# Tuning a minibinder against a Sulfoacidibacillus DUF3055 protein

The most distinctive residue of this site is a tyrosine in a target loop, right after a histidine and a phenylalanine. The target is a DUF3055 domain-containing protein from Sulfoacidibacillus, possibly just one domain of it, and the binder has 93 residues. All structures and binding outcomes here come from computation, and none has been measured.

Target: MENLDLLYDETEQCPVRYVGFIGLHSHFDLAIVSTSHFYAKKMVISTQTGKMALLSAQEAEDVAYLSSVFAITADEAEELSAFLCANL

Starting binder: SKSPEELLRIAKRFYRQALDPVIEAEEAGDPDAPVYLNAAQFKLYPHAKANPSPEVRAALVALLEELDGRPGSADLKAIVESVIDEIDAKQRQ

In silico complex, binder last:
């Protein structure tokens, strides 16, 4: 069996918010993890695609960033951004 | 336990592996650079949180100085700065 060098090993109890919504252009199923593991950033997971990002409030405003990291269209990213900005 | 010099070397290696894909994508004008930036954050924050040592801080400062010499690294620089700030805030506790 291989020996492993652990770089970090943290167990945390933290809130996870599961949200599904439909917009004009989009359908999102999200898990939003309020964790200290990534300092002040929240982990936002698309449970439909498995894509995820660490987001600050500023990154949640950045439609082009969201479009890139979630591999979604600009119209979908606009709707995701509007939701995240109101709900992070 | 590891010496301060070995801890610094490990941190530098870890941060090179996390950041080099971002730097390379930015220099290449890769439209997927944000994907690599996002991935690097998943590595940087928990490592720094678990290892808030002067050695880890020094490795991050060295990376920040390298980024100061590169155009188009503002987002990556901001993330490295935020990690250093979190280490500094923890050490004051």
């Amino acid at each position: 069996m291989e020996n492993l060098d652990l770089l970090y090993d943290e167990t945390e109890q933290c809130p996870v918010r599961y949200v599904g919504f439909i917009g004009l252009h989009s359908h999102f199923d999200l898990a939003i993890v309020s964790t200290s593991h990534f300092y002040a950033k929240k982990m936002v997971i698309s449970t439909q695609t498995g894509k995820m990002a660490l987001l600050s409030a500023q990154e949640a405003e950045d439609v082009a960033y969201l479009s890139s990291v979630f591999a979604i269209t600009a119209d979908e990213a606009e709707e995701l951004s509007a939701f995240l900005c109101a709900n992070l | 336990s590891k010496s301060p010099e070995e801890l610094l070397r490990i941190a530098k290696r870890f941060y090179r592996q996390a950041l080099d894909p971002v730097i390379e994508a930015e220099e290449a004008g890769d439209p997927d650079a944000p994907v690599y930036l996002n991935a690097a954050q998943f590595k940087l924050y928990p490592h720094a949180k678990a290892n808030p040592s002067p050695e880890v801080r020094a490795a991050l400062v060295a990376l920040l100085e390298e980024l100061d010499g590169r155009p188009g690294s503002a987002d990556l620089k901001a993330i490295v700065e935020s990690v250093i700030d979190e280490i500094d805030a923890k050490q004051r506790q």

The binder's helix 2 supplies most of the starting contacts, running from the target's Tyr65, past its Met52–Leu54 strand, to its loops around Tyr39 and Leu7. Each step modifies the running best, initially this starting binder, and is compared with it.

## Step 1: p.Phe14Leu + p.Asn38Val + p.Phe42Trp

The predicted effect of these changes is much weaker binding. No reliable pose emerges. Originally, Phe14 touches target Leu7, Asn38 hydrogen-bonds to the backbone of target Met52 and Leu54, and Phe42 lies against that same strand. Valine's side chain cannot make those bonds, but the blame cannot be divided here.

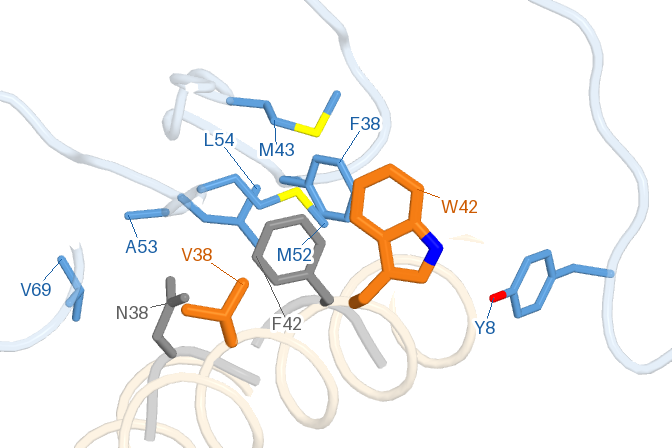
Binder p.Phe42Trp and p.Asn38Val near Phe38, Met52 and Leu54, with old side chains gray, new ones orange and target residues blue. In every panel, a dashed line is a polar contact in that particular model; the text counts only contacts that most of the models share.

## Step 2: p.Leu37Trp + p.Tyr45Phe + p.Ile87Tyr

This trio is worth a look, because it is predicted to impair binding. Trp37 builds a marginal contact with target Tyr65 into real packing, Phe45 keeps the tyrosine's partners (target Phe38, Tyr39 and Lys41), and Tyr87 finds no lasting contact. None of that clearly explains the loss.

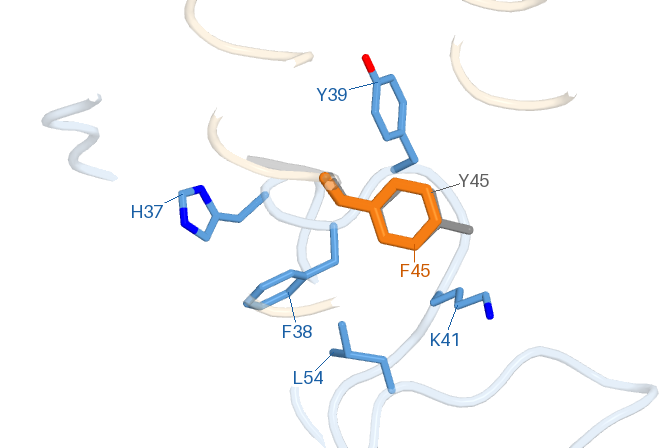
Binder p.Tyr45Phe beside target Phe38, Tyr39 and Lys41.

## Step 3: p.Phe42Leu

With p.Phe42Leu, the modelled association seems to deteriorate. Phenylalanine reaches target Phe38, Met43, Met52, Ala53 and Leu54, whereas leucine misses Met43 and Ala53. Binder Asn38 also loses target Val69. Being hydrophobic is apparently not enough, and the ring's shape probably matters.

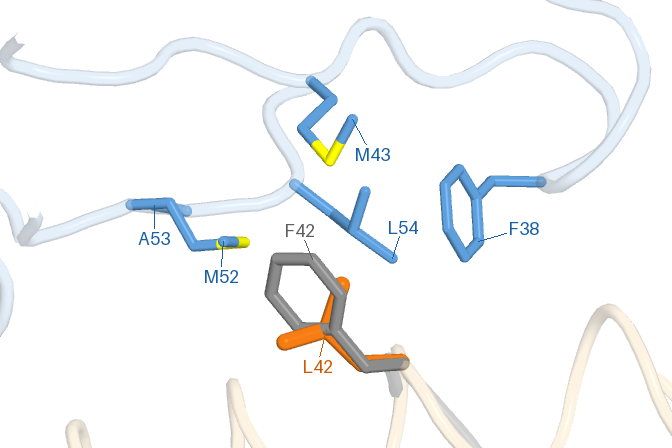
Binder p.Phe42Leu among target Phe38, Met43, Met52, Ala53 and Leu54.

## Step 4: p.Pro46Ile + p.Lys49Asn

The expected effect is far weaker binding, with no dependable pose. The pair removes a compact proline nestled against target Tyr8, His37 and Phe38, and a lysine that forms a salt bridge with target Glu10 and a hydrogen bond with Ser36. Either loss could matter.

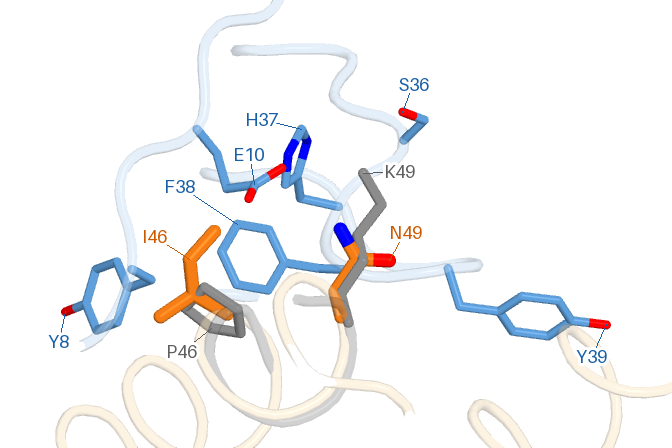
Binder p.Pro46Ile and p.Lys49Asn near target Tyr8, Glu10, His37 and Phe38.

## Step 5: p.Asp32His + p.Glu86Tyr

These changes are notable for leaving predicted binding about where it was. His32 gives up a faint contact with target Ser68, and Tyr86, on helix 4, rests on target Tyr39 as the glutamate did. Binder Tyr45 gains contacts while Lys49 loses one. Neither change is kept.

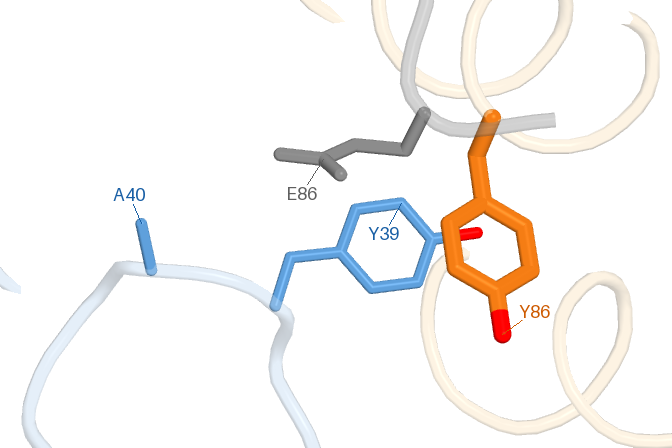
Binder p.Glu86Tyr beside target Tyr39 and Ala40.

## Step 6: p.Pro34Gln

With p.Pro34Gln, the computed association appears to weaken. Proline, early in helix 2, sits against target Tyr65 and Ser68, while glutamine holds only Tyr65. A rigid ring may suit this spot better than a flexible polar chain.

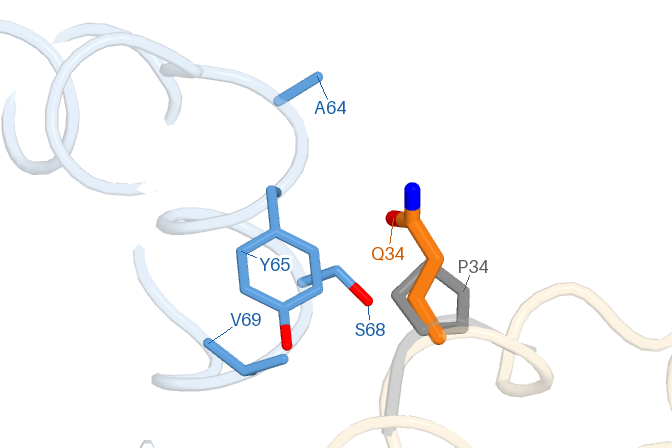
Binder p.Pro34Gln near target Tyr65 and Ser68.

## Step 7: p.Ala48Lys

The modelled effect of p.Ala48Lys is weaker binding. Alanine only grazes target Tyr39, while lysine packs against it and Ser36. Binder His47 gains contacts too, but Pro46 loses target Tyr8, His37 and Phe38. The longer side chain seems to shift the binder at the expense of existing packing.

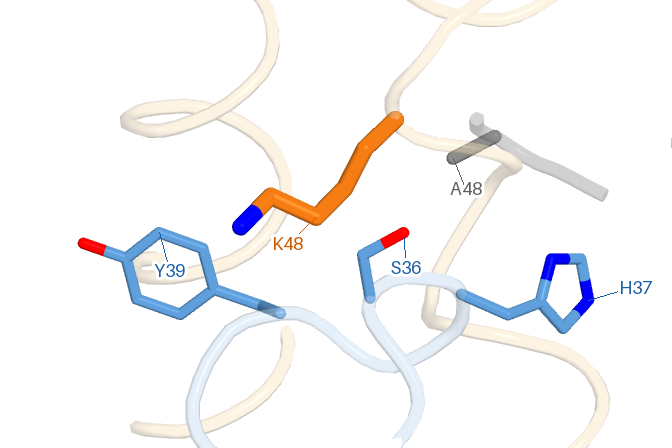
Binder p.Ala48Lys near target Ser36, His37 and Tyr39, with the old binder overlaid on the new pose.

## Step 8: p.Leu37Ile + p.Ala50Phe

This pair is instructive because it hardly moves predicted binding. Ile37 makes no persistent contact, and Phe50 extends alanine's contact with target Tyr8 to Glu10 and His37. Meanwhile, binder Lys49 loses its salt bridge and Pro46 loses target His37, so gains and losses may cancel. The pair is dropped.

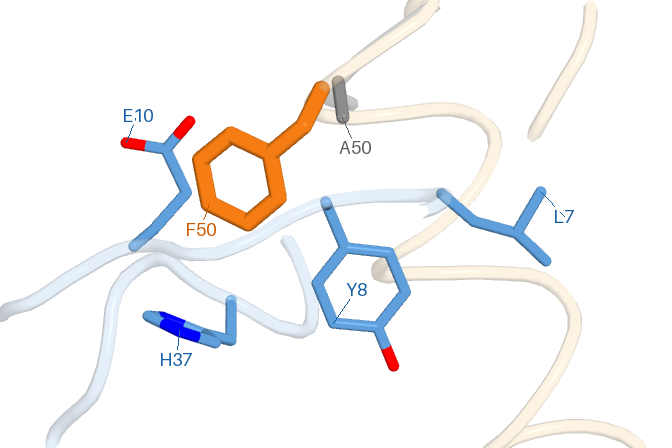
Binder p.Ala50Phe near target Tyr8, Glu10 and His37.

## Step 9: p.Pro34Ile + p.Glu86Gly

With these changes, the modelled association seems to worsen. Ile34 keeps both of proline's partners, but Gly86 scarcely reaches target Tyr39, and binder Asn38 loses its hydrogen bond to target Leu54. Glycine also tends to destabilize helices, though neither change is isolated here.

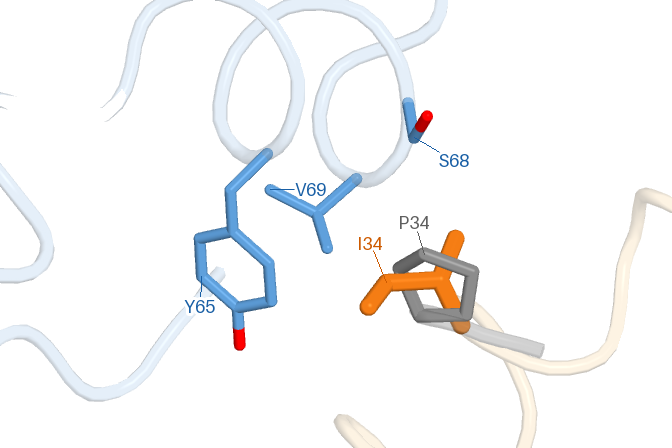
Binder p.Pro34Ile near target Tyr65, Ser68 and Val69.

## Step 10: p.Asn38Trp + p.Pro46Phe

The predicted effect is much weaker binding, and no trustworthy pose is found. Large rings replace the asparagine bonded to the target's strand and the proline beside target Phe38. Crowding is a plausible cause at either position.

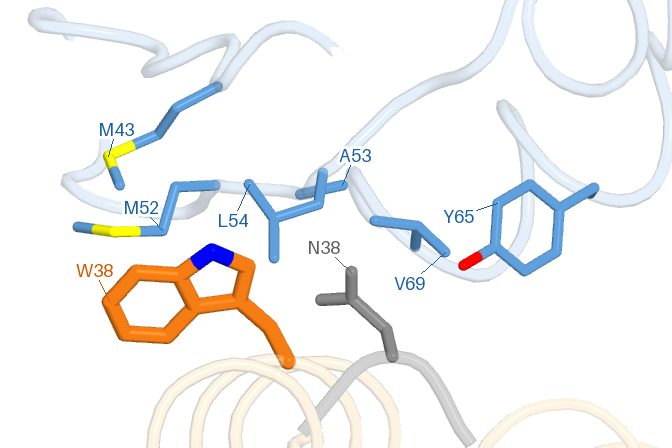
Binder p.Asn38Trp near target Met52, Ala53, Leu54 and Val69.

## Step 11: p.Phe42Tyr + p.Tyr45Phe + p.Lys49Leu

This set deserves attention, because it is predicted to impair binding severely. Again the pose is unresolved. It adds a hydroxyl facing the target's hydrophobic patch, removes one near target Lys41, and gives up the salt bridge to target Glu10. Their separate costs are unknown.

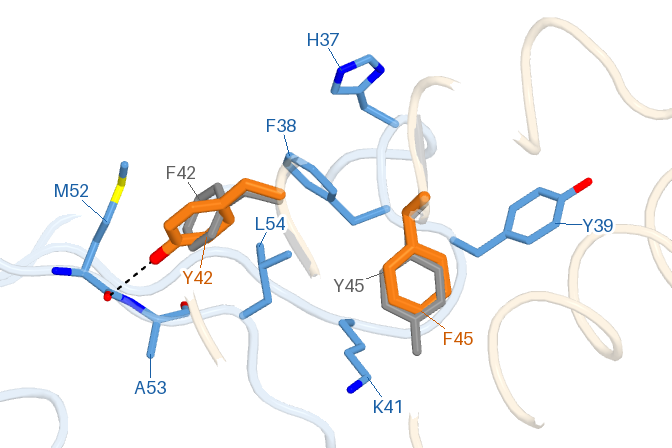
Binder p.Phe42Tyr and p.Tyr45Phe near target Phe38, Tyr39, Lys41 and Leu54.

## Step 12: p.Glu86Met

With p.Glu86Met, the predicted association seems to improve, and this becomes the running best. Both side chains pack against target Tyr39, and binder Lys49 actually loses that contact, so no new partner explains the gain. Flexible, uncharged methionine may simply fit the ring better than glutamate does. Tyrosine, in step 5's pair, brought no such benefit.

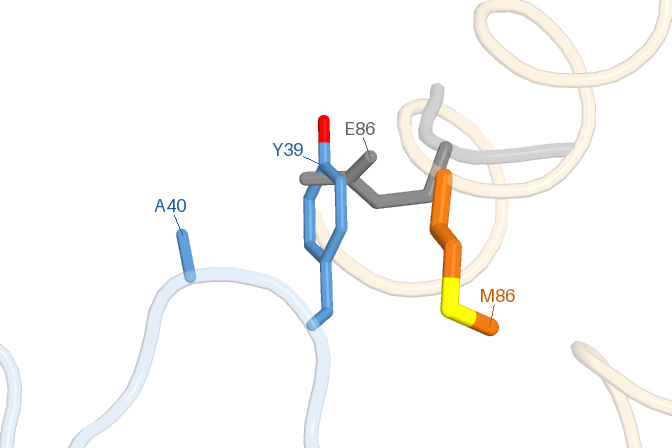
Binder p.Glu86Met beside target Tyr39 and Ala40.

## Step 13: p.Phe14Tyr + p.Ala74Glu + p.Met86Glu

The expected effect is that binding weakens. Tyr14, on helix 1, still touches target Leu7, position 74 stays off the interface, and Glu86 still meets target Tyr39. Binder Lys49 even gains packing. Given step 12, giving up methionine is the natural suspect.

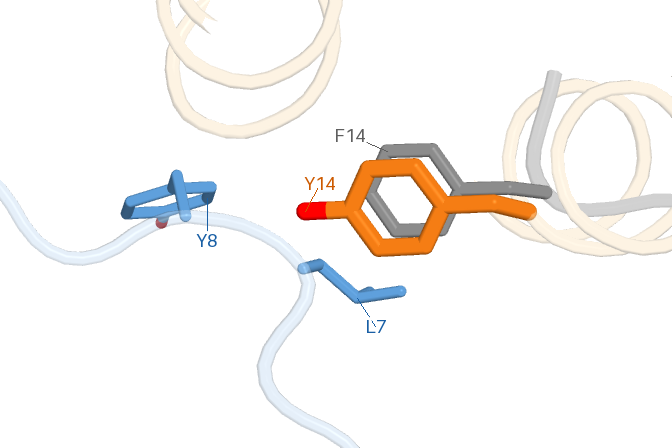
Binder p.Phe14Tyr beside target Leu7 and Tyr8.

## Step 14: p.Phe14Tyr + p.Phe42Leu + p.Met86Gln

This combination is informative, because computed binding falls sharply. Tyr14 and Gln86 keep their partners, but Leu42 again misses target Met43 and Ala53, and binder Asn38 again loses target Val69. Leucine was costly alone, and losing methionine may add to that.

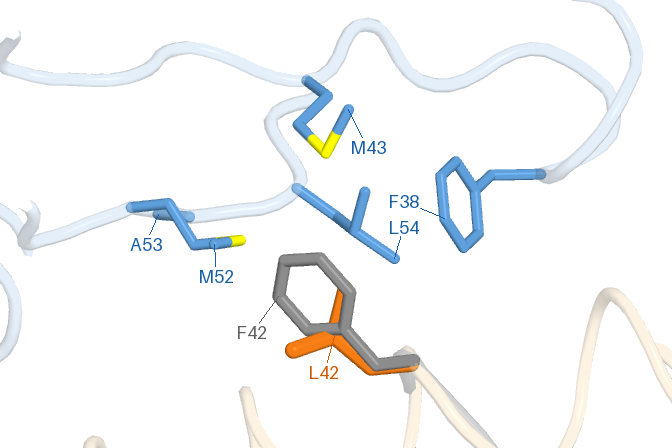
Binder p.Phe42Leu near target Met43, Met52, Ala53 and Leu54.

## Step 15: p.Pro31Lys

With p.Pro31Lys, the modelled association seems to hold. Either residue at this binder loop position only brushes target Ser68, so there is probably little to gain or lose. Proline stays.

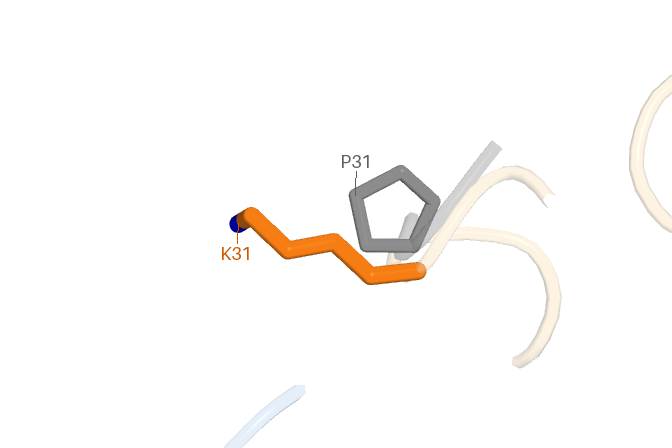
Binder p.Pro31Lys, with no target residue near enough to draw.

## Step 16: p.Phe42Trp

The expected effect of p.Phe42Trp is far weaker binding. Although larger than phenylalanine, tryptophan loses target Met43 and Ala53, and binder Asn38 loses target Val69. Leucine gave the same pattern, which suggests that the patch demands a particular shape and that extra bulk is no substitute.

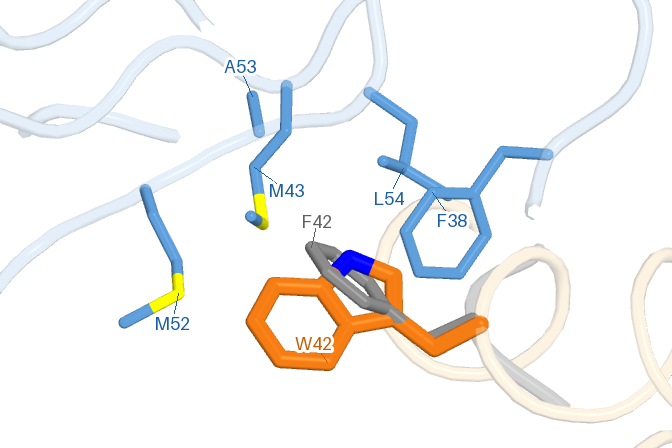
Binder p.Phe42Trp among target Phe38, Met43, Met52, Ala53 and Leu54.

## Step 17: p.Asp32Asn + p.Phe42Thr

This pair merits a look, because it lowers predicted binding. Asn32 remains peripheral, while small Thr42 loses the same contacts as leucine and tryptophan. New contacts from binder Pro31 to target Ser68, and from binder Gln41 to target Leu54, apparently do not compensate.

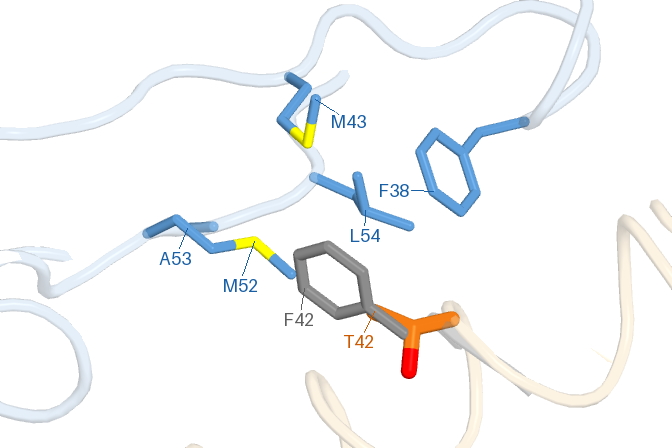
Binder p.Phe42Thr near target Phe38, Met52 and Leu54.

## Step 18: p.Phe14Tyr + p.Lys49Tyr + p.Ala89Glu

With these changes, the computed association appears to strengthen, and all three enter the running best. Tyr14 keeps target Leu7. Tyr49 trades lysine's salt bridge and hydrogen bonds for packing on target Ser36 and His37. Glu89 reaches target Tyr39 more fully than alanine did, and binder Asp85 joins it, although Tyr45 and Pro46 each lose a contact. Broader packing may outweigh the lost polar bonds, but no single change can claim the credit.

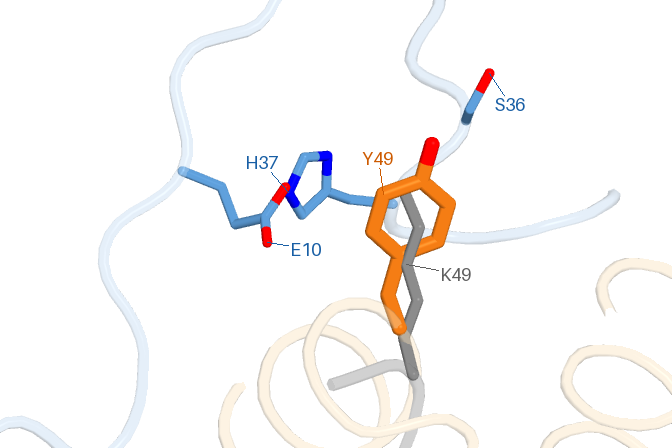
Binder p.Lys49Tyr near target Glu10, Ser36 and His37.

## Step 19: p.Ala39Asp + p.Ser82Asp

The predicted effect is stronger binding, so both changes are kept. Binder position 39 has no stable target contact before or after. Asp82 packs against target Tyr39, which serine hardly reached. Fuller coverage of that ring may help, though the two changes are not tested separately.

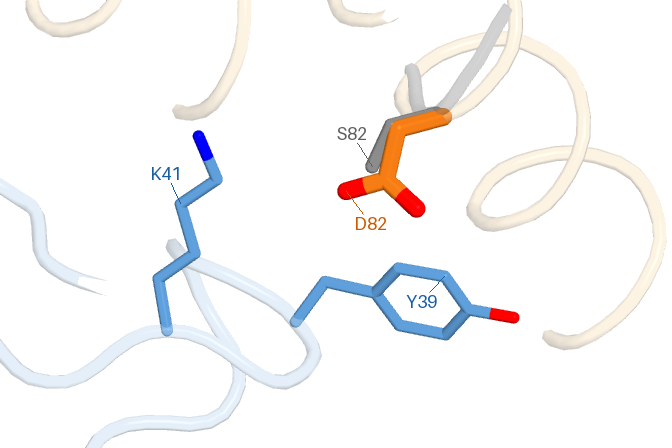
Binder p.Ser82Asp near target Tyr39 and Lys41.

## What this target wants

The best design overall comes from step 19 and carries p.Phe14Tyr + p.Ala39Asp + p.Lys49Tyr + p.Ser82Asp + p.Glu86Met + p.Ala89Glu. It is predicted to bind far better than the start, with a confidently modelled interface.

Final binder: SKSPEELLRIAKRYYRQALDPVIEAEEAGDPDAPVYLNDAQFKLYPHAYANPSPEVRAALVALLEELDGRPGSADLKAIVEDVIDMIDEKQRQ

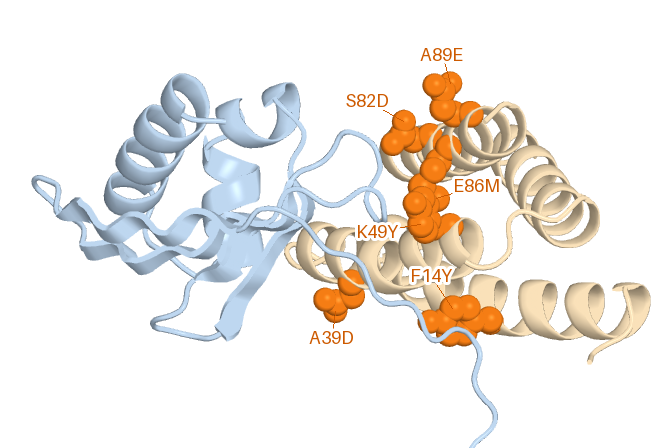
The final complex, with the target pale blue, the binder pale orange and side chains that differ from the start as orange spheres.

The predictions favor keeping the core of the binder's helix 2. The clearest case is Phe42, on the target's hydrophobic patch of Phe38, Met43 and Met52–Leu54, where smaller and larger replacements both fare worse. Pro34 and a small residue at 48 are also preferred. Binder Asn38 supplies backbone hydrogen bonds, Tyr45 an aromatic face and Pro46 compact packing, though these three are only ever changed alongside others.

The predicted gains come around that core. Binder helix 4 covers target Tyr39 with Asp82, Asp85, Met86 and Glu89, and methionine is the only change shown to help alone. Binder Tyr49 can sit against target His37 without the original salt bridge, and an aromatic at 14 serves target Leu7. The models argue against reshaping position 42, replacing both Asn38 and Pro46 with bulky rings, or adding a contact that displaces packing already in place.